Interviewer: The target is a bacterial NUDIX domain-containing protein.

Target sequence: MDTHIRVSTKALILRDNAILLVEYDDETGLHYNMPGGGVELDETLEEALKREMQEETCAEVEVGQPLIITEYEPKRNAFWGGTRHSLTVIFECKLTGDTEPQMPQKPDPNQTAVKWIPLVDLEKVELLPHVTDHILAYANKQENHYPIYLCEPINPDKVQKYL

Starting minibinder sequence: GFSFEDRLQLKKIQVKHELFNALGKIVAENGDEISDEEVEEWKKAGYKLYRELAKEVEEEFAQ

Co-folded model of the target and the binder:
């Protein structure tokens, strides 16, 4: 029985006009997410993010400021997340160390790739959570009050842009 | 322009979003009357239906 709100953390990493994403292909179809995952007992958000980066991409990161805080509540959203009420903090991050992001030796069964997606192509893929416009605004330096908080249902009009 | 594979993927995404937006509206309009267990059942049914619709889209594109 899942009675707790899950806290997770994600890394927003830009390089050469592209964003680092993890590719998934499961019963919901092909989609992408920023690297990251759930925060566990006895770790901070930053510690969880560094652990998840290593697990999902083999890479090391420096964690910067929080940029986007999203809340997903299953009864109020259009089924885009899981079945669990969650709060996700997305951090500005930069790669450190010598290891280029890549598929780990023991990936999540549904994880199919680690990719740099050009920002010009970001609107052509299914990114979860649906924060593409906010990522683009950050990349283009069009916002200067961070973090932003998103708690309303993700805007359905975004789905029309795929076609 | 879009490749054949791009168009196929985008059509599957469109079908998923139309389905889940419709289901999500029903749940949101009746949220106080729908249990957490019913929401879970609806999500599972939604994913199963999406998989069937995605296969139909793939078959149509293969023709």
């Amino acid at each position: 029985m899942d009675t707790h709100i899950r806290v997770s953390t994600k890394a927003l990493i830009l390089r050469d006009n592209a964003i680092l994403l993890v590719e998934y292909d499961d019963e919901t179809g092909l989609h992408y997410n920023m690297p990251g995952g759930g925060v566990e007992l006895d770790e901070t958000l930053e510690e969880a993010l560094k652990r998840e980066m290593q697990e999902e991409t083999c890479a090391e990161v420096e964690v910067g400021q929080p940029l986007i805080i999203t809340e997903y509540e299953p009864k109020r959203n259009a089924f885009w997340g899981g079945t669990r009420h969650s709060l996700t903090v997305i951090f500005e991050c930069k790669l450190t160390g010598d290891t280029e992001p890549q598929m780990p030796q023991k990936p999540d069964p549904n994880q199919t790739a680690v990719k740099w997606i050009p920002l010009v192509d970001l609107e052509k893929v299914e990114l979860l959570p649906h924060v593409t416009d906010h990522i683009l605004a950050y990349a283009n330096k069009q916002e200067n009050h961070y973090p932003i908080y998103l708690c309303e249902p993700i805007n359905p009009d975004k789905v029309q842009k795929y076609l | 322009g879009f490749s054949f594979e791009d168009r196929l993927q985008l059509k599957k995404i469109q079908v998923k979003h139309e389905l889940f937006n419709a289901l999500g509206k029903i749940v949101a309009e009746n949220g106080d009357e729908i249990s957490d267990e019913e929401v879970e059942e609806w999500k599972k049914a939604g994913y199963k239906l999406y998989r069937e619709l995605a296969k139909e889209v793939e078959e149509e594109f293969a023709q």

Every structure and binding outcome discussed here is computed rather than measured.

Quick sanity check on the binder mutation H17R: gain, loss, or wash?

Designer: A predicted wash, so the start remains the running best. His17, in the binder's first helix, hydrogen-bonds to the target's Glu126 and rests against its Trp80, His130 and Val159. Arginine makes a salt bridge with Glu126 but keeps only His130 of the other three, and binder Leu10 loses touch with target Tyr162. The charge pairing may just offset the lost packing.

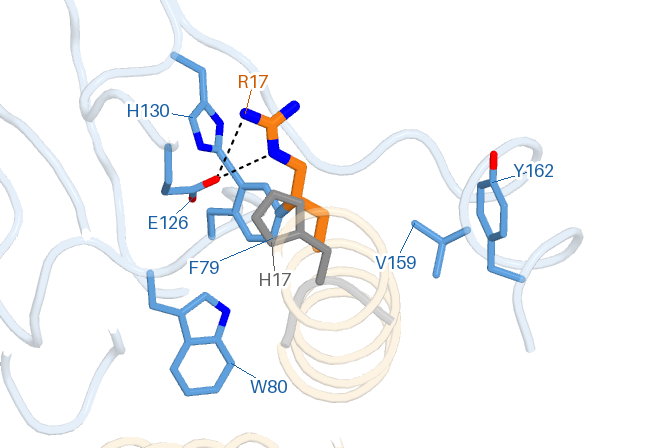
H17R, with the old side chain in gray, the new one in orange and target residues, including Trp80, Glu126 and His130, in blue. The close-ups each come from a single predicted structure, whose polar contacts are dashed; the description keeps to bonds found in a majority of the models.

Interviewer: Does Y50H bring about stronger binding than the running best?

Designer: No, predicted binding weakens. Tyr50, in the binder's second helix, only grazes target Thr28, yet with histidine the binder cannot be placed reliably. So faint a contact doesn't explain the loss.

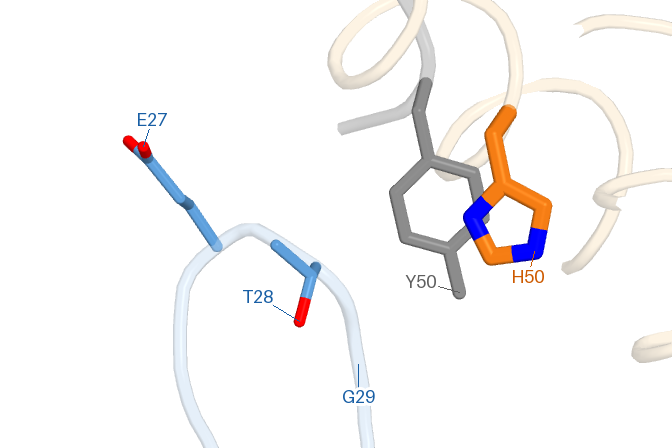
Y50H beside target Glu27, Thr28 and Gly29.

Interviewer: Tell me whether S35E affects how the binder binds the target.

Designer: It doesn't appear to in the prediction, so serine stays. Ser35, in the loop between the binder's helices, just brushes target Lys75. Glutamate could in principle pair with that lysine, but it finds no lasting partner.

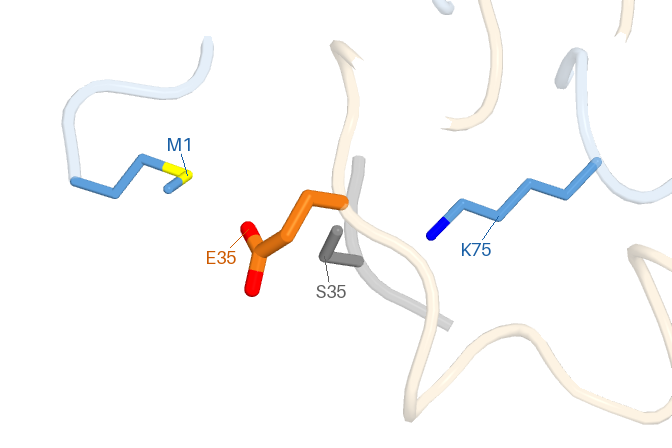
S35E with target Met1 and Lys75.

Interviewer: Is Y50E a gain, a loss, or a wash?

Designer: A computed loss. Tyrosine's light touch on target Thr28 gives way to an uncertain binding arrangement. Since histidine also falls short, the larger aromatic ring may matter, perhaps by supporting the binder's own structure.

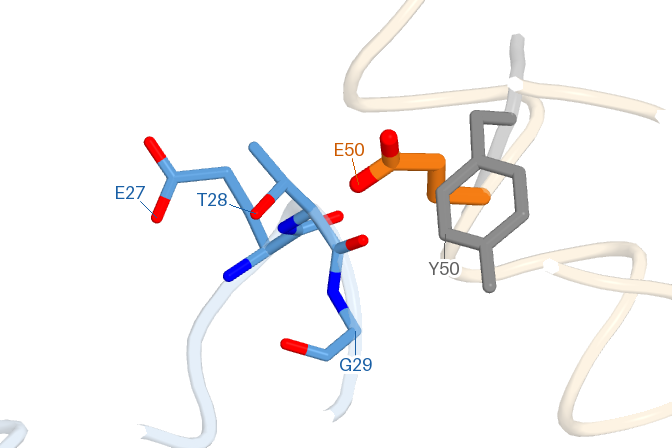
Y50E laid onto the earlier design's pose, near target Glu27, Thr28 and Gly29.

Interviewer: Does L23M make for stronger binding?

Designer: No; modelled binding about matches the running best, which stays. Leu23, in the binder's first helix, lies against target Phe79. Methionine holds no consistent target contact, and binder Leu10 leaves target Tyr162, apparently at little cost.

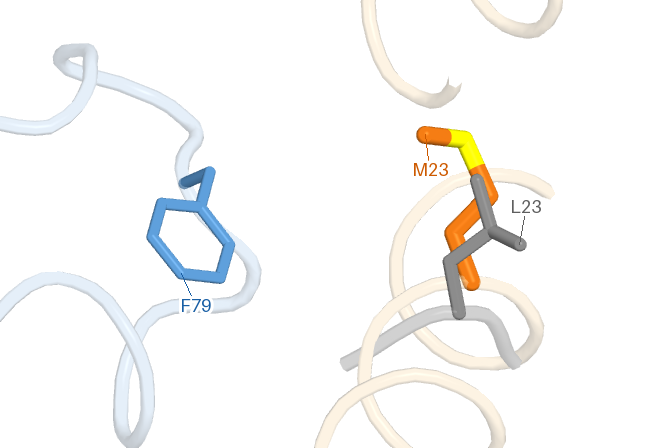
L23M with target Phe79.

Interviewer: Tell me whether D6E affects binding.

Designer: It seems to: predicted binding improves, and this becomes the running best. Asp6, early in the binder's first helix, has no stable partner on the target, whereas glutamate forms a salt bridge with target Lys124. The charge is unchanged, so the extra methylene probably supplies the necessary reach.

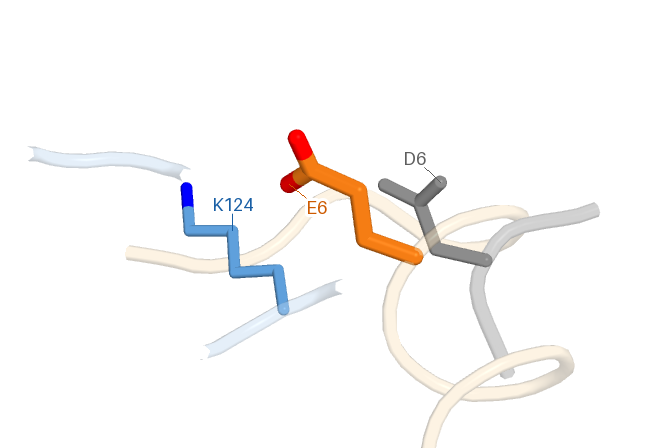
D6E with target Lys124.

Interviewer: With D6E carried forward, a quick check on F20Y: gain, loss, or wash?

Designer: A predicted loss. Phe20, in the binder's first helix, nestles against target Phe79 and Trp80, and the tyrosine version has no dependable placement. The added hydroxyl may suit this aromatic patch poorly, since burying a polar group without a partner is costly.

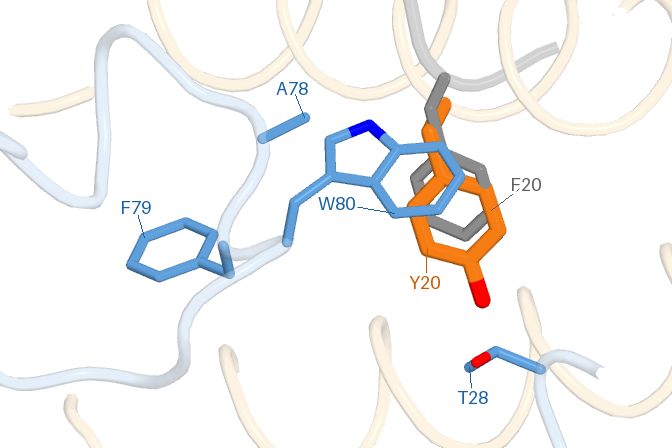
F20Y among target Thr28, Ala78, Phe79 and Trp80.

Interviewer: Does L23T bind more strongly than the running best?

Designer: No, computed binding weakens sharply. Binder Leu23 contacts target Phe79, while threonine leaves the complex uncertain. Methionine gives up that contact harmlessly, so the likelier cause is threonine itself: short, polar and branched near the backbone, it supports a helix less well than either.

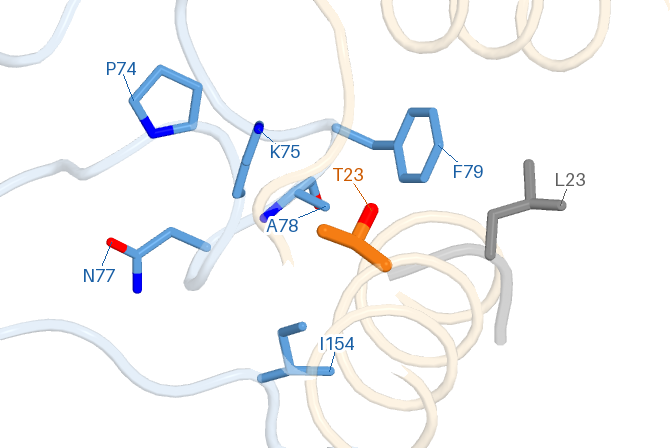
L23T laid onto the earlier design's pose, with target residues including Lys75, Ala78 and Phe79.

Interviewer: Does V27A have any effect on binding?

Designer: It seems to: modelled binding weakens. Val27, late in the binder's first helix, touches target Lys75, Ala78 and Phe79. With alanine, no trustworthy arrangement emerges. A lone methyl group is presumably too small to cover that stretch of target loop.

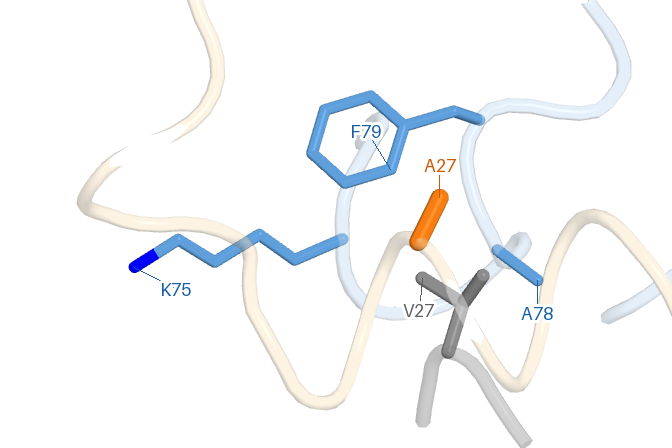
V27A with target Lys75, Ala78 and Phe79.

Interviewer: And K43D: gain, loss, or wash?

Designer: A large predicted loss. Lys43, in the binder's second helix, lies along target Ala78 and Phe79 and hydrogen-bonds to the target's Tyr72 and the backbone of its Gly82. The aspartate variant cannot be positioned with confidence. Aspartate lacks both the long carbon chain and the hydrogen-bond donor, which plausibly removes both kinds of contact.

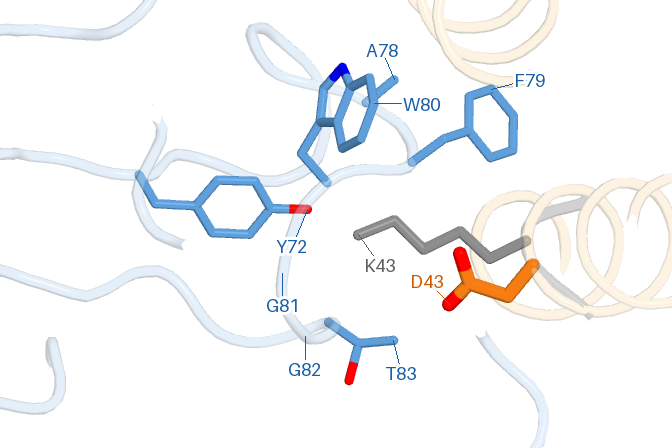
K43D laid onto the earlier design's pose, with target residues including Tyr72, Phe79 and Gly82.

Interviewer: Does H17W bring about stronger binding?

Designer: No, binding is expected to weaken. In the running best, binder His17 sits against target Trp80, Glu126 and Val159 and hydrogen-bonds to that glutamate. Tryptophan leaves the fit in doubt. Histidine and arginine both offer Glu126 a polar partner, and a bulky, rigid indole may be unable to do so here.

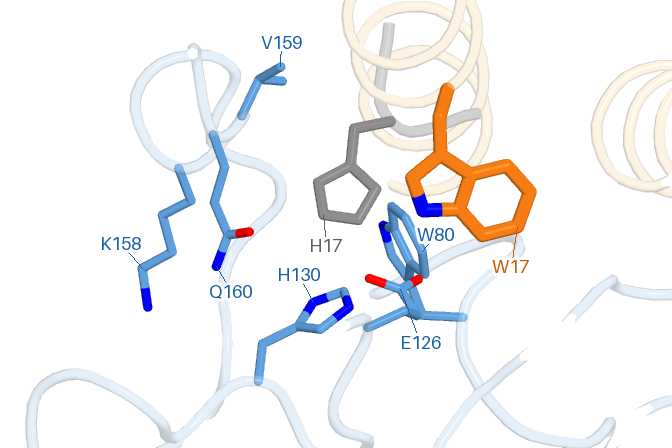
H17W laid onto the earlier design's pose, near target Trp80, Glu126, His130 and Val159.

Interviewer: Tell me whether E6K changes how the binder binds.

Designer: It seems to: predicted binding falls steeply. Binder Glu6 pairs with target Lys124, and with lysine there is no convincing complex. The mutation would set one positive charge near another, so repulsion is a reasonable inference.

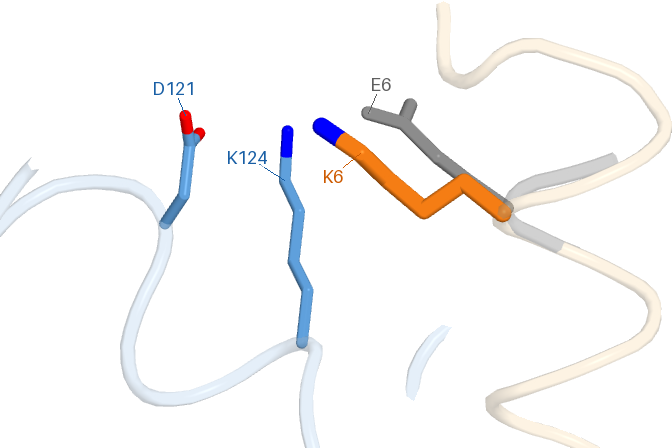
E6K laid onto the earlier design's pose, with target Asp121 and Lys124.

Interviewer: Quick sanity check on F2L+W42I: gain, loss, or wash?

Designer: A computed gain, and both join D6E in the running best. At the binder's N-terminal loop, Leu2 leans on target Lys124 as phenylalanine does. In its second helix, Ile42 takes over tryptophan's contact with target Phe79. Smaller aliphatic side chains may fit more comfortably, but the unchanged partners don't explain the gain, and this step cannot credit either mutation alone.

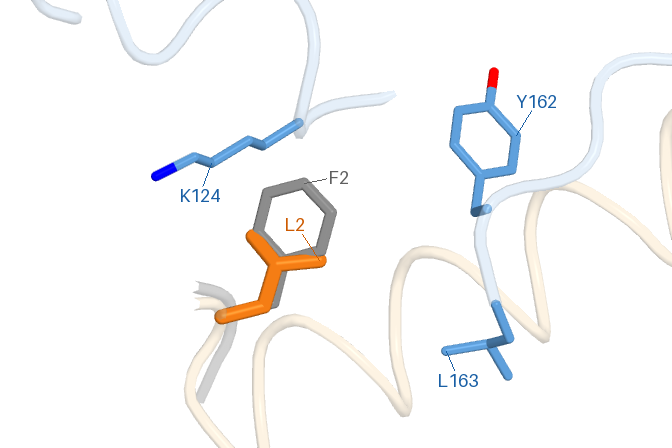
F2L with target Lys124, Tyr162 and Leu163.

Interviewer: Does K16Q strengthen binding over that running best?

Designer: No, modelled binding is far weaker. Lys16, in the binder's first helix, hydrogen-bonds to the backbone of target Thr28, presses against target Trp80 and Glu126, and forms a salt bridge with the latter. Glutamine yields no reliable placement. Being shorter and neutral, it probably cannot tie those separate target loops together.

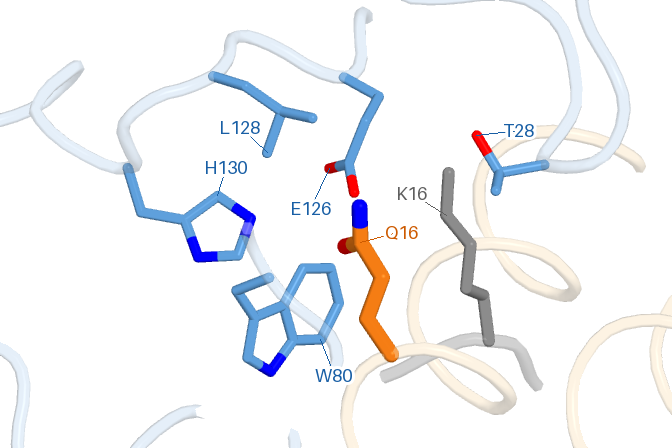
K16Q laid onto the earlier design's pose, with target residues including Thr28, Trp80 and Glu126.

Interviewer: Tell me whether Y50T affects binding.

Designer: It seems to: predicted binding weakens greatly. Binder Tyr50 now rests on target Thr28, which threonine hardly reaches. Elsewhere, target Lys75 loses its hydrogen bond to the binder's Ile34 backbone, its salt bridge with binder Asp36 and its contact with binder Val39. That suggests tyrosine helps seat the binder as a whole, which would also fit the histidine and glutamate results.

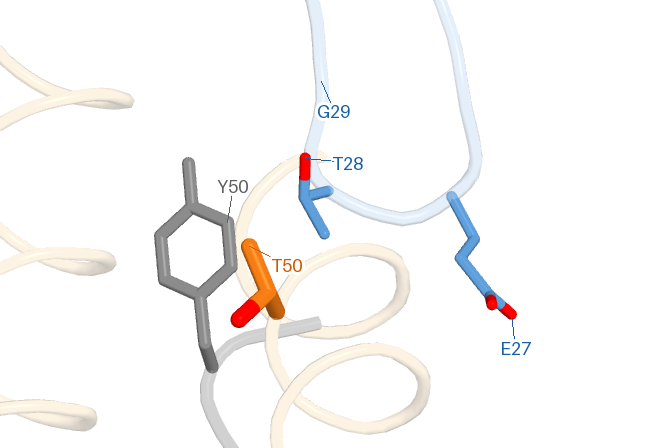
Y50T beside target Glu27, Thr28 and Gly29.

Interviewer: How about K16M: gain, loss, or wash?

Designer: A heavy computed loss. Binder Lys16 links target Thr28, Trp80 and Glu126, whereas methionine leaves the binder's position unresolved. Methionine resembles lysine's nonpolar stem but lacks its charged tip. Taken with glutamine, this points to the ammonium group as the important feature.

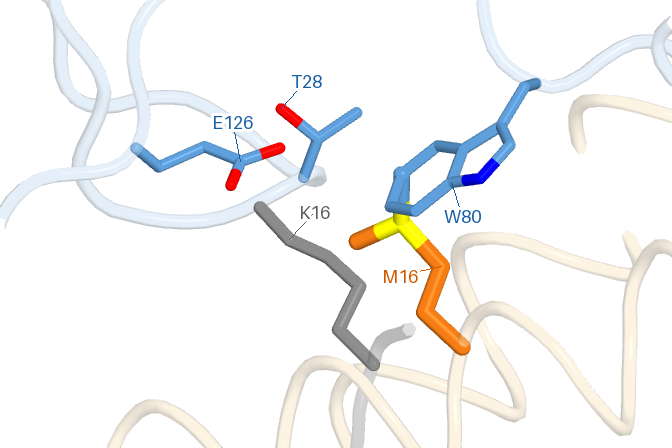
K16M with target Thr28, Trp80 and Glu126.

Interviewer: Does V39L bring about stronger binding than the running best?

Designer: Yes, stronger binding is predicted, and the mutation is kept. Val39, in the binder's second helix, touches only target Lys75, while leucine reaches target Pro74 as well. The longer side chain likely buries more nonpolar surface against the proline ring and the lysine's carbon chain.

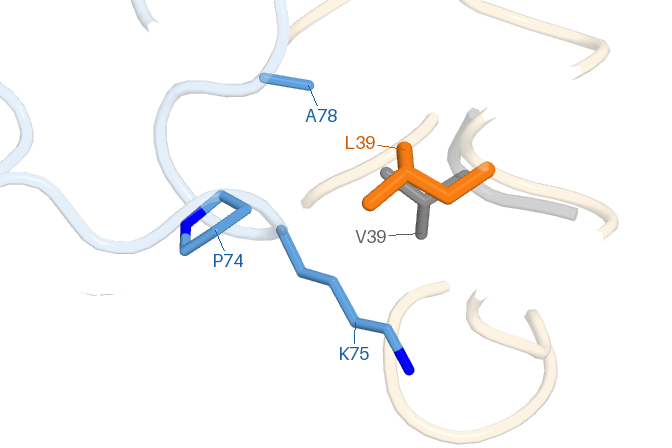
V39L with target Pro74, Lys75 and Ala78.

Interviewer: Does D36T make a difference to binding?

Designer: It seems to: modelled binding is much weaker. Asp36, at the start of the binder's second helix, now only skims target Met1 and Lys75, yet threonine gives no credible arrangement. Those contacts don't account for so large a drop. A negative charge may help by stabilizing the helix's start or complementing the nearby lysine.

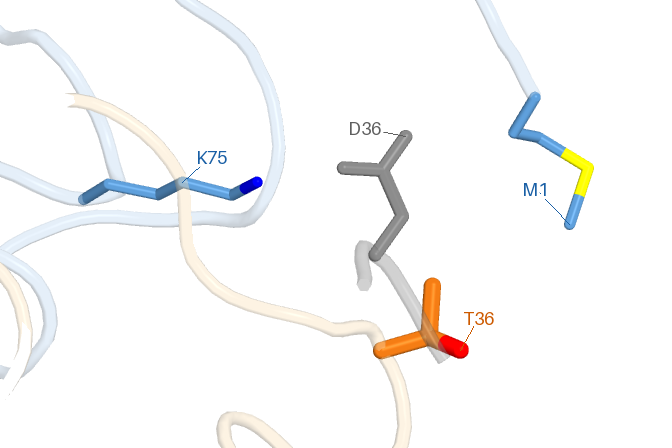
D36T laid onto the earlier design's pose, with target Met1 and Lys75.

Interviewer: Which design ranks best overall?

Designer: The one carrying F2L+D6E+V39L+W42I. Its predicted binding is far better than the start's, and its interface is modelled with confidence.

Its sequence: GLSFEERLQLKKIQVKHELFNALGKIVAENGDEISDEELEEIKKAGYKLYRELAKEVEEEFAQ

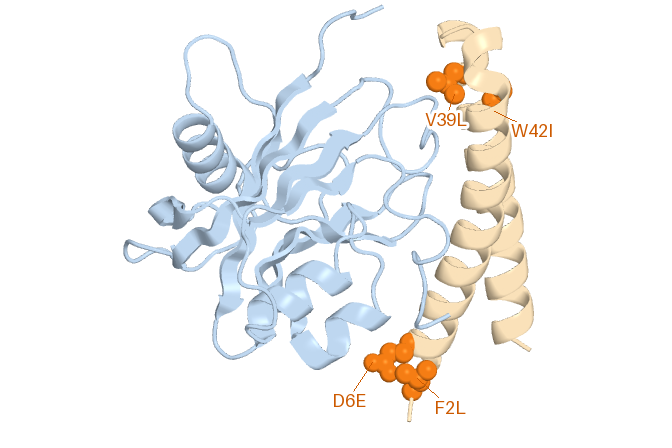
The whole final complex, with the target pale blue, the binder pale orange and the side chains that differ from the start as orange spheres.

Interviewer: What does this target want from a binder?

Designer: The predictions favor nonpolar packing along the target loop from Pro74 to Trp80. On the binder, that means phenylalanine at 20, valine rather than alanine at 27, and leucine at 39. Position 23 accepts leucine or methionine, and Leu2 and Ile42 are favored as a pair.

They also favor charged side chains long enough to reach their partners: binder Glu6 for target Lys124, binder Lys16 for target Glu126 and Thr28, and binder Lys43 for the target backbone around Ala78 and Gly82. Binder position 17 takes histidine or arginine facing target Glu126. The binder's Tyr50 and Asp36 are worth keeping despite their modest contacts.

The predictions disfavor reversing the charge at binder position 6 or 43, removing it at 16 or 36, adding a hydroxyl at 20, placing tryptophan at 17, and shrinking the side chains at 23, 27 or 50.